The target is Dynein heavy chain ATP-binding dynein motor region domain-containing protein, from Oikopleura dioica.

Target sequence: MAGVSCGAKDLSDILLKDKSGKIAESGKQVLLVEANTNITPTFLKYQNVNFLMALSQDDMRPDCIRMALIGALRFGKCFIIDIDKLPLYNAIETYMDMIKPGLYKDLLSGEVMKNEYWKQLVKPTDDEPYQGSNFNESQFERFHFVLLTHSVPDKTISDLFYTITIE

Starting binder: SEELIDEAQDVLKKVLRKFRRRYERGDGSFSAETEIELLELHFEFRRLAKEDADGNPPDDDEIRDLIERLEDLAER

Backbone model:
């Protein structure tokens, strides 16, 4: 059971910078749990991250998710999806897999960061910063996928992630 | 009508709260199909509400259909 409890103001060091190295050491992506407050979305939106909301139809378009993912990989940023208070874990997997079958599983397992996987996600029509010559796999170490939930996850879900719980 | 949009919003809120409470009680996980349907009904409500706010009110039958689908989802 990998994880830590902290205040929202600690997220820069704990999540965005992974200063302790615990996220990287876990080999897992992140589940951020804020069950009792709702202040982290505002804080995170002003950080250098790609932030999508599951309750936004525009954000959940496959092309929007794809661009947010490849942008986060390209620039070494957190890619965050806020699922609100709802248990939308299977829905998020479904939307991810519309981009490429098995993408969600490959994201959680870290396969997305290996073997030039990003080549399968970019399109020739993408803007220049997202063309293949601009990807630098050394920056993938700063990349983290983050599910942000405002509801208490069950153990089956929380065991899949490095879990950061906001007090 | 605005009355029906308000009713649809109330029904949607109740359905979302029911799903959250079922999950938090440990009454089992939901299928991907159920989660997607919940989201798609939420998105449809948001679209109808925006059309109404933009001065382009949707047909009352469309709103009633949404309410019925939300109520059906809540009874599963």
């Amino acid at each position: 059971m990998a994880g830590v409890s902290c205040g929202a103001k600690d997220l820069s060091d704990i999540l965005l910078k992974d200063k302790s190295g615990k996220i990287a050491e876990s080999g897992k992506q992140v589940l951020l749990v804020e069950a009792n407050t709702n202040i982290t979305p505002t804080f995170l939106k002003y950080q250098n991250v790609n932030f999508l909301m599951a309750l936004s139809q525009d954000d959940m378009r496959p092309d929007c998710i794809r661009m947010a993912l490849i942008g986060a990989l390209r620039f070494g940023k957190c890619f965050i999806i806020d699922i609100d208070k709802l248990p939308l874990y299977n829905a998020i997997e479904t939307y991810m897999d519309m981009i490429k079958p098995g993408l969600y599983k490959d994201l959680l397992s870290g396969e997305v960061m290996k073997n030039e996987y990003w080549k399968q996600l970019v399109k020739p029509t993408d803007d220049e910063p997202y063309q293949g010559s601009n990807f630098n796999e050394s920056q993938f170490e700063r990349f983290h996928f983050v599910l942000l939930t405002h509801s208490v996850p069950d153990k089956t879900i929380s065991d899949l992630f490095y879990t950061i719980t906001i007090e | 009508s605005e009355e029906l949009i308000d009713e649809a919003q109330d029904v949607l809120k109740k359905v979302l709260r029911k799903f959250r409470r079922r999950y938090e009680r440990g009454d089992g996980s939901f299928s991907a199909e159920t989660e997607i349907e919940l989201l798609e009904l939420h998105f449809e409500f948001r679209r109808l509400a925006k059309e109404d706010a933009d001065g382009n009110p949707p047909d009352d039958d469309e709103i009633r259909d949404l309410i019925e689908r939300l109520e059906d989802l809540a009874e599963r």

All structures and binding effects here are computed, and only experiments could confirm them.

The first step changed the binder's tyrosine 23 to phenylalanine, phenylalanine 30 to valine and glutamate 35 to arginine. Tyr23 had hydrogen-bonded to the backbone of target Asp154, Phe30 had rested on target Pro87, and Glu35 had bonded to the target backbone from Tyr89 to Ala91. The variant was predicted to bind far more weakly. It had no reliable docked position, and the three changes could not be separated.

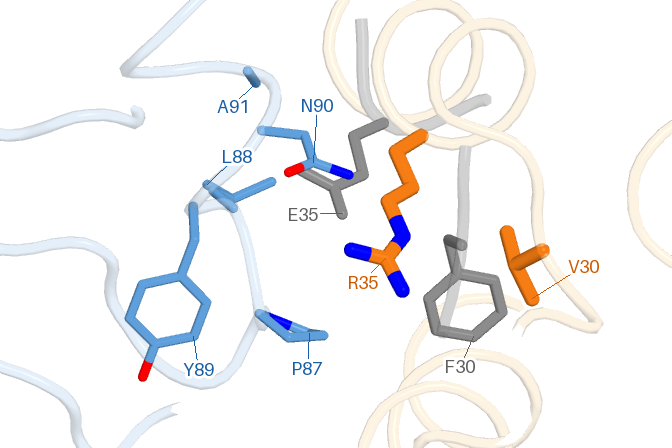
Glutamate 35 to arginine and phenylalanine 30 to valine near target Pro87 to Ala91, with old side chains gray, new ones orange and target residues blue. Here and below, any dashes link polar atoms that lie close in one sampled model; the text follows the consensus of the predictions, so the two can differ.

The second step tried glutamate 35 to arginine alone, in the second helix opposite target Leu88, Asn90 and Ala91. This too was expected to be a much weaker binder, with no dependable pose. Arginine was probably too long for the site, and its positive charge would poorly suit backbone groups that had bonded to glutamate.

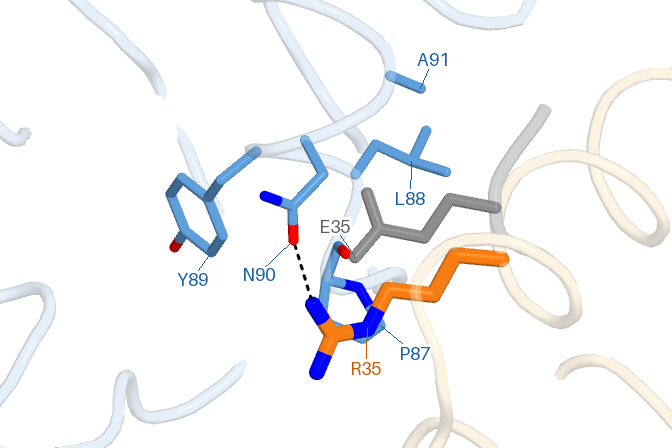
Glutamate 35 to arginine beside target Pro87 to Ala91.

Next came serine 29 to leucine, in the binder's loop, where serine had made no lasting contact. The design was predicted to bind more tightly and became the incumbent. Leu29 reached target Pro87 and Tyr89, likely covering nonpolar surface that the small, polar serine had left open.

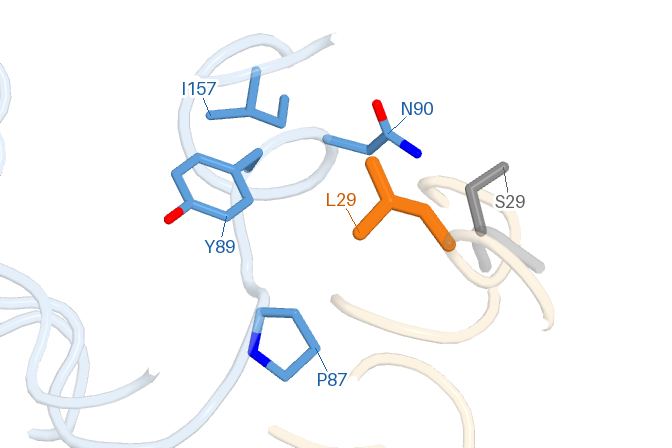
Serine 29 to leucine with target Pro87, Tyr89, Asn90 and Ile157.

Step four combined phenylalanine 19 to isoleucine, tyrosine 23 to lysine and glutamate 35 to tryptophan. Phe19 had grazed target Pro87, Tyr23 had lain against target Pro87, Tyr89, Pro153 and Asp154, and Glu35 had met target Leu88 and Asn90. Predicted binding was far weaker, and no convincing complex emerged. Losing the tyrosine ring or crowding position 35 could each have been responsible.

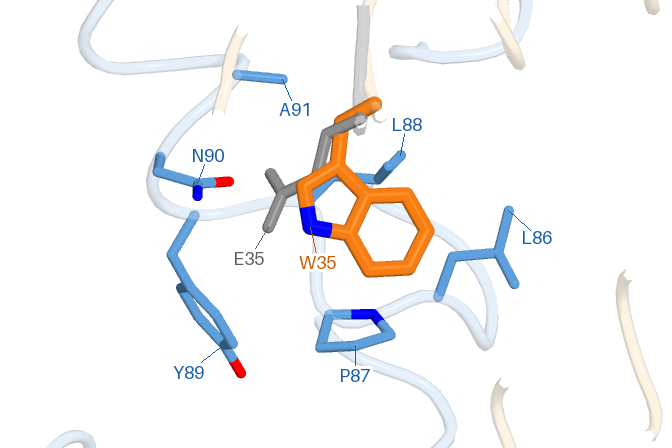
Glutamate 35 to tryptophan beside target Leu86 to Ala91.

Step five changed isoleucine 36 to valine and phenylalanine 43 to tryptophan, both in the second helix. Ile36 had touched target Ala91 and Thr94, while Phe43 had covered target Leu55, Ser56 and Gln57. The result was expected to be a stronger binder, and both changes were kept. Val36 added target Tyr95 to its neighbours. Trp43 extended to target Met60 and Tyr95 and hydrogen-bonded to the backbone of target Ala54, while binder Glu40 gained a bond to that same tyrosine. Tryptophan's broader ring and its NH donor offered a plausible explanation, though valine may have contributed.

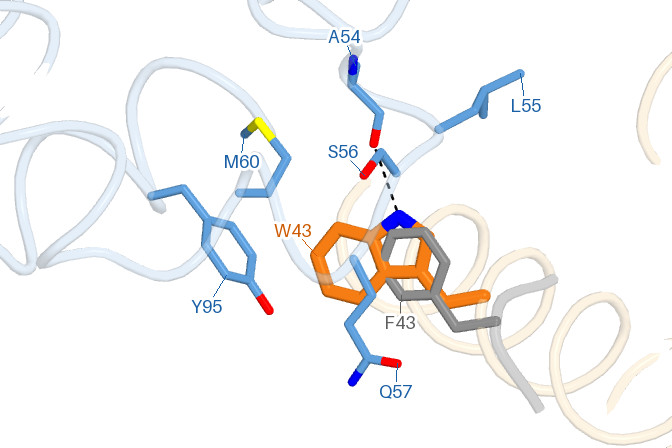
Phenylalanine 43 to tryptophan among target Ala54 to Gln57, Met60 and Tyr95.

Step six brought leucine 16 to glutamine, phenylalanine 30 to proline and glutamate 35 to isoleucine. Leu16 had leaned on target Leu86, the backbone of Phe30 had bonded to target Asn90, and Glu35 had hydrogen-bonded along target Tyr89 to Ala91. This design was predicted to bind more tightly and took over as the incumbent. Gln16 still met target Leu86, and Pro30 kept the backbone bond while touching target Pro87. Ile35 gave up glutamate's hydrogen bonds and nestled against target Pro87, Leu88, Asn90 and Ala91. A compact nonpolar residue may have been cheaper to bury than a charge, and proline may have steadied the loop, but neither was tested alone.

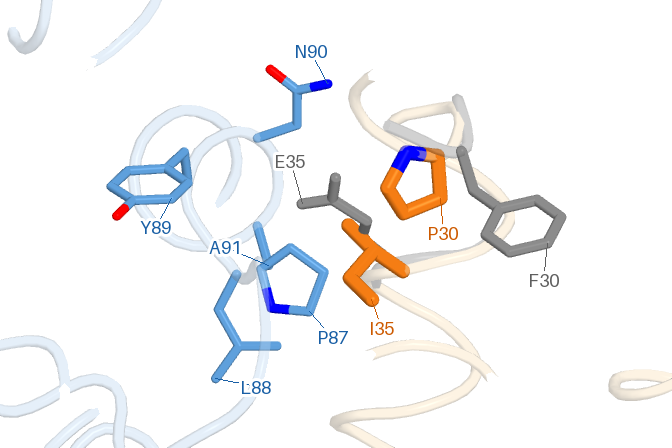
Glutamate 35 to isoleucine and phenylalanine 30 to proline beside target Pro87 to Ala91.

The seventh step shortened leucine 29 to valine, at a position that now touched target Tyr89 and Ile157. Predicted binding was about the same, so leucine stayed. Valine reached both partners, suggesting that a smaller nonpolar group was enough.

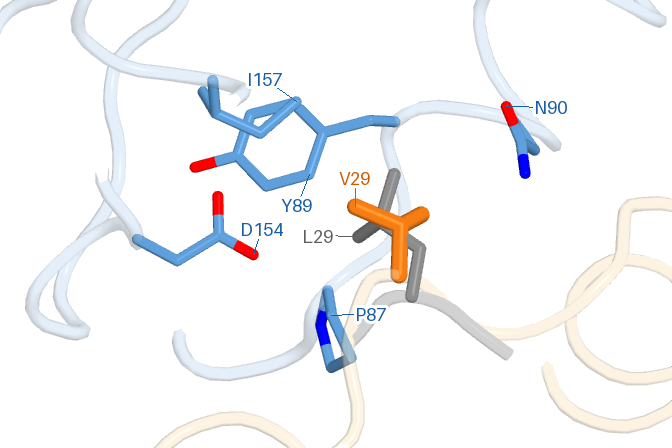
Leucine 29 to valine near target Pro87, Tyr89 and Ile157.

Step eight changed tyrosine 23 to tryptophan, leucine 39 to phenylalanine and tryptophan 43 to leucine. Tyr23 had bonded to target Asp154, Leu39 had sat against target Leu55 and Leu88, and Trp43 had spanned the patch around target Met60. The variant was expected to be a far weaker binder and found no trustworthy pose. With three well-connected side chains resized together, the cause remained open.

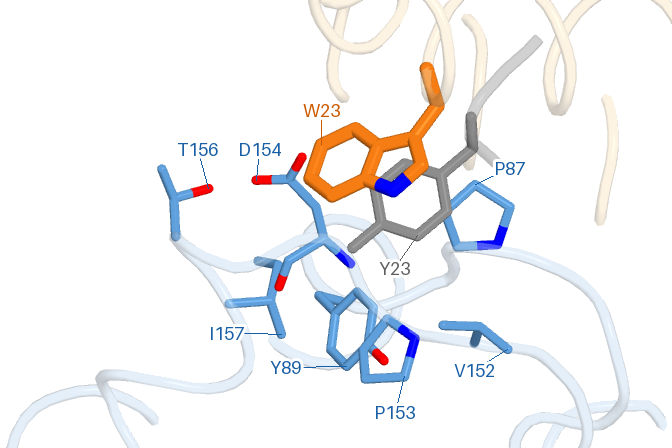
Tyrosine 23 to tryptophan near target Pro87, Tyr89, Pro153 and Asp154.

In step nine, the changes were arginine 20 to isoleucine, proline 30 to histidine and histidine 42 to tyrosine. Arg20 had bonded to the backbone of target His150 while lying near the likewise positive target Lys85. Pro30 had touched target Pro87, and His42 had touched target Leu55. The prediction barely moved, and the incumbent stood. Ile20 lay against target Lys85 and Leu86, His30 kept the backbone bond to target Asn90, and Tyr42 stayed on target Leu55. Relief from charge repulsion may have offset the lost contacts.

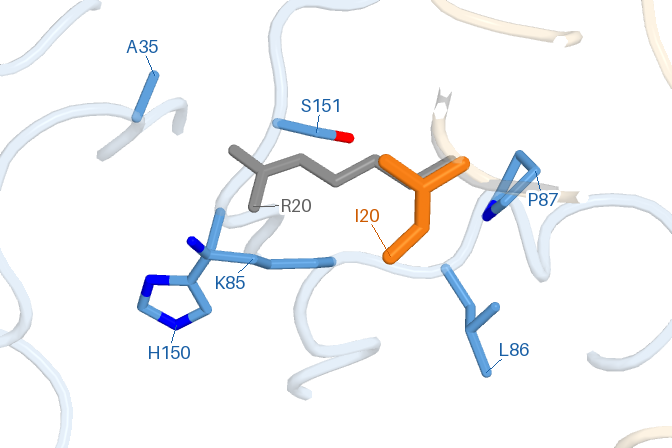
Arginine 20 to isoleucine near target Lys85, Leu86 and His150.

Step ten paired glycine 28 to aspartate with leucine 39 to phenylalanine. Gly28, in the loop, had only brushed target Asp154, whereas Leu39 had contacted target Leu55 and Leu88. The pair was predicted to bind much more weakly, without a credible pose. Phenylalanine may have overfilled its site, as it might have in step eight, but aspartate could also have strained the loop or repelled target Asp154.

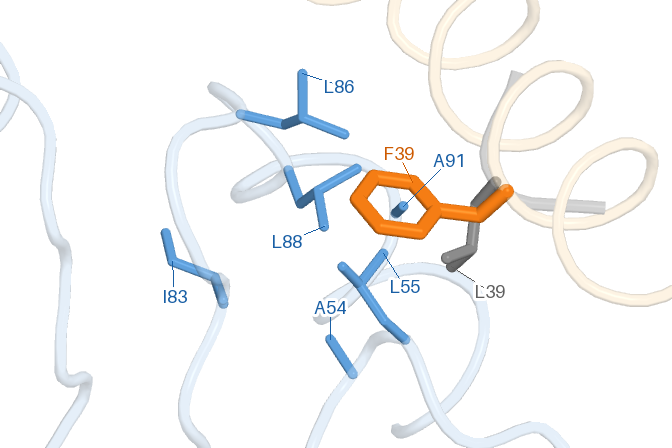
Leucine 39 to phenylalanine near target Leu55, Leu86 and Leu88, with the variant laid onto the earlier design's pose.

Step eleven changed arginine 20 to glycine and glutamate 24 to glutamine in the first helix. The old side chains had hydrogen-bonded to target His150 and Ser151, respectively. Expected binding was essentially unchanged, and neither change was kept. Gly20 hardly reached the target, while Gln24 bonded to the backbone of target Val152. The arginine apparently added little overall.

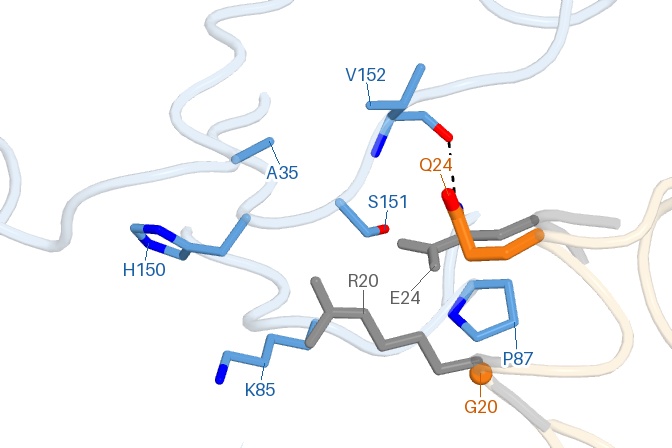
Arginine 20 to glycine and glutamate 24 to glutamine near target Lys85 and His150 to Val152.

Step twelve tried leucine 39 to arginine with tryptophan 43 to phenylalanine. Leu39 had met target Leu55 and Leu88, and Trp43 had bonded to target Ala54 and reached target Met60 and Tyr95. This was expected to be a weaker binder than the incumbent. Arg39 left both leucines and hydrogen-bonded to target Ala54, Ser56 and Tyr95, while Phe43 retained only target Leu55, Ser56 and Gln57. The new bonds probably could not repay the lost packing and the cost of burying a charge.

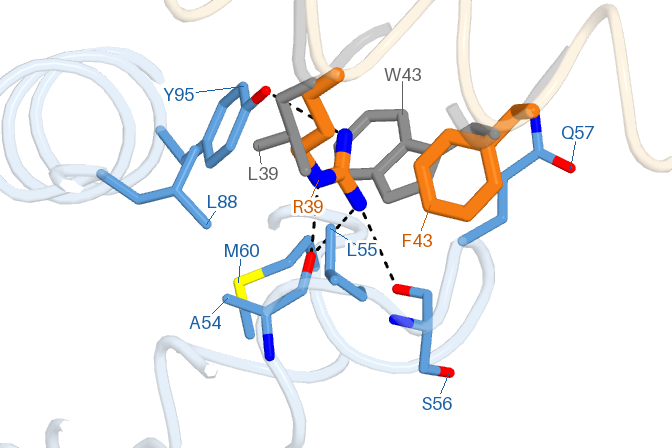
Leucine 39 to arginine and tryptophan 43 to phenylalanine among target Ala54 to Gln57, Met60, Leu88 and Tyr95.

Step thirteen combined arginine 20 to isoleucine, alanine 32 to asparagine and valine 36 to tyrosine. Arg20 had adjoined target Lys85, Ala32 had skimmed target Asn90 and Thr94, and Val36 had rested on target Ala91 and Thr94. The design was predicted to bind more weakly. Asn32 and Tyr36 gained hydrogen bonds to target Asn90 and Thr94, respectively, but binder Leu29 slipped off target Tyr89 and Ile157. Since Ile20 had been tolerated earlier, the added bulk at 32 or 36 seemed the likelier cause.

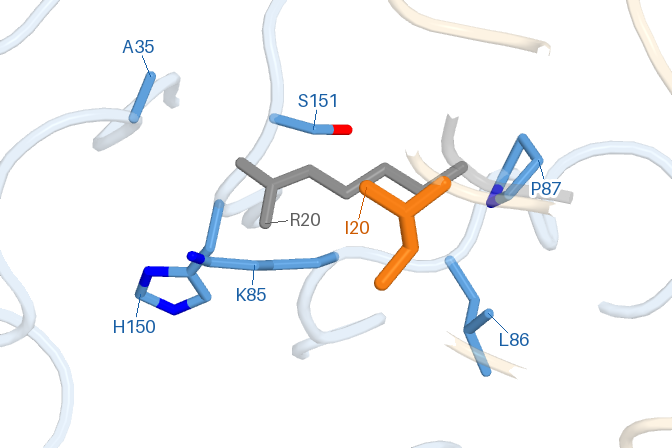
Arginine 20 to isoleucine near target Lys85, Leu86 and His150.

Step fourteen changed leucine 29 to isoleucine and proline 30 to valine. The old pair had held the loop against target Pro87, Tyr89, Asn90 and Ile157. A weaker binder was predicted. Neither new residue kept a lasting contact, and binder Tyr23 lost one of its bonds to target Asp154. Valine had been tolerated at 29, so branching there was an unlikely explanation by itself, and the change at 30 or the combination may have reshaped the loop.

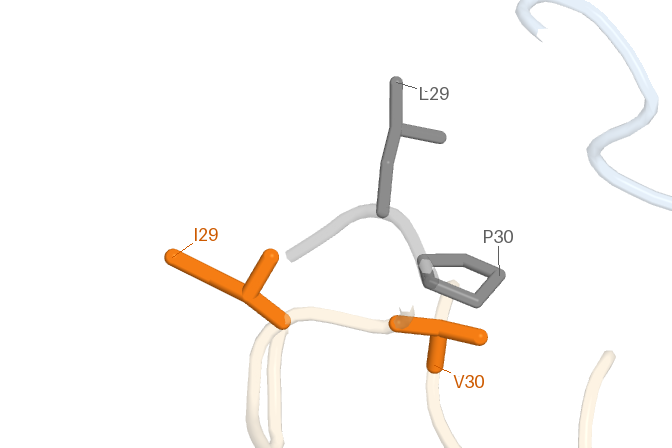
Leucine 29 to isoleucine and proline 30 to valine, with the old binder laid onto the new pose and no target residue near enough to draw.

Step fifteen changed glutamine 16 to tyrosine, alanine 32 to asparagine and glutamate 40 to tyrosine. Gln16 had touched target Leu86, Ala32 had been just within reach of target Asn90, and Glu40 had bonded to target Tyr95. The variant was expected to bind more weakly. Tyr16 stayed on target Leu86, but Tyr40 lost contact. Asn32 bonded to target Asn90, while binder Pro30 lost its own bond to that residue, so asparagine may have competed with the loop.

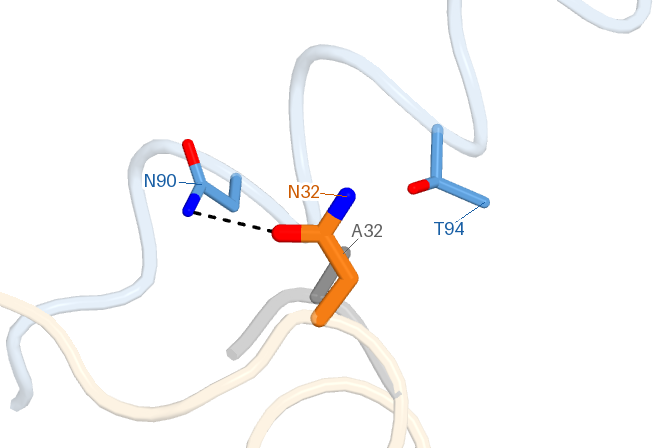
Alanine 32 to asparagine beside target Asn90 and Thr94.

Step sixteen changed arginine 20 to glutamate and arginine 46 to lysine. Arg20 had sat near target Lys85, and Arg46 had no stable partner. The design was predicted to bind about as tightly as the incumbent, which remained in place. Lys46 also made no lasting contact. Glu20 touched target Lys85 and Leu86 but approached target Asp84, apparently exchanging one repulsion for another.

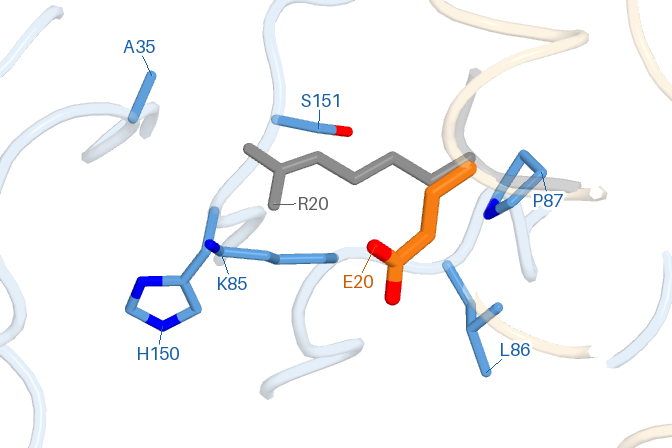
Arginine 20 to glutamate near target Lys85, Leu86 and His150.

The best design overall was the one from step six, carrying Gln16, Leu29, Pro30, Ile35, Val36 and Trp43. It was predicted to bind far more tightly than the starting binder, with a confidently modelled interface.

Final binder: SEELIDEAQDVLKKVQRKFRRRYERGDGLPSAETIVELLELHWEFRRLAKEDADGNPPDDDEIRDLIERLEDLAER

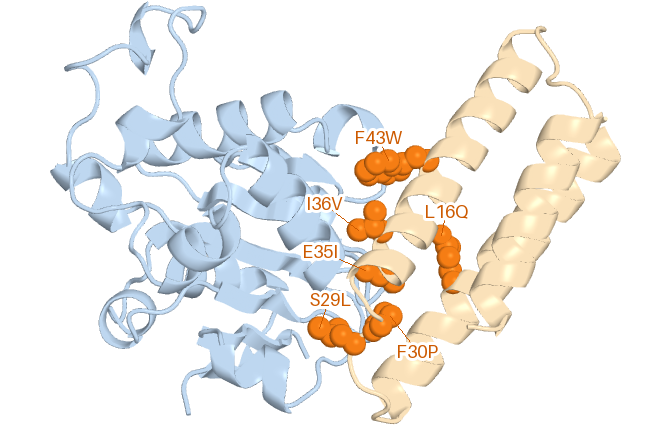
The final complex, with the target pale blue, the binder pale orange and side chains that differ from the start as orange spheres.

The predictions favored a binder that covered the target's Pro87 to Ala91 stretch and its Leu55 patch with well-fitted nonpolar side chains. That meant leucine or valine at binder position 29, a compact residue such as isoleucine at 35, leucine at 39 and tryptophan at 43. Pro30 and Val36 belonged to the best combination, and every design that replaced Tyr23, the partner of target Asp154, fared much worse, though always with other changes present. Position 20 accepted widely different residues.

The clearest thing to avoid was arginine at 35. Tryptophan at 35, phenylalanine or arginine at 39, valine at 30 and asparagine at 32 appeared only in combinations predicted to bind more weakly. Extra hydrogen bonds did not rescue designs that gave up packing elsewhere.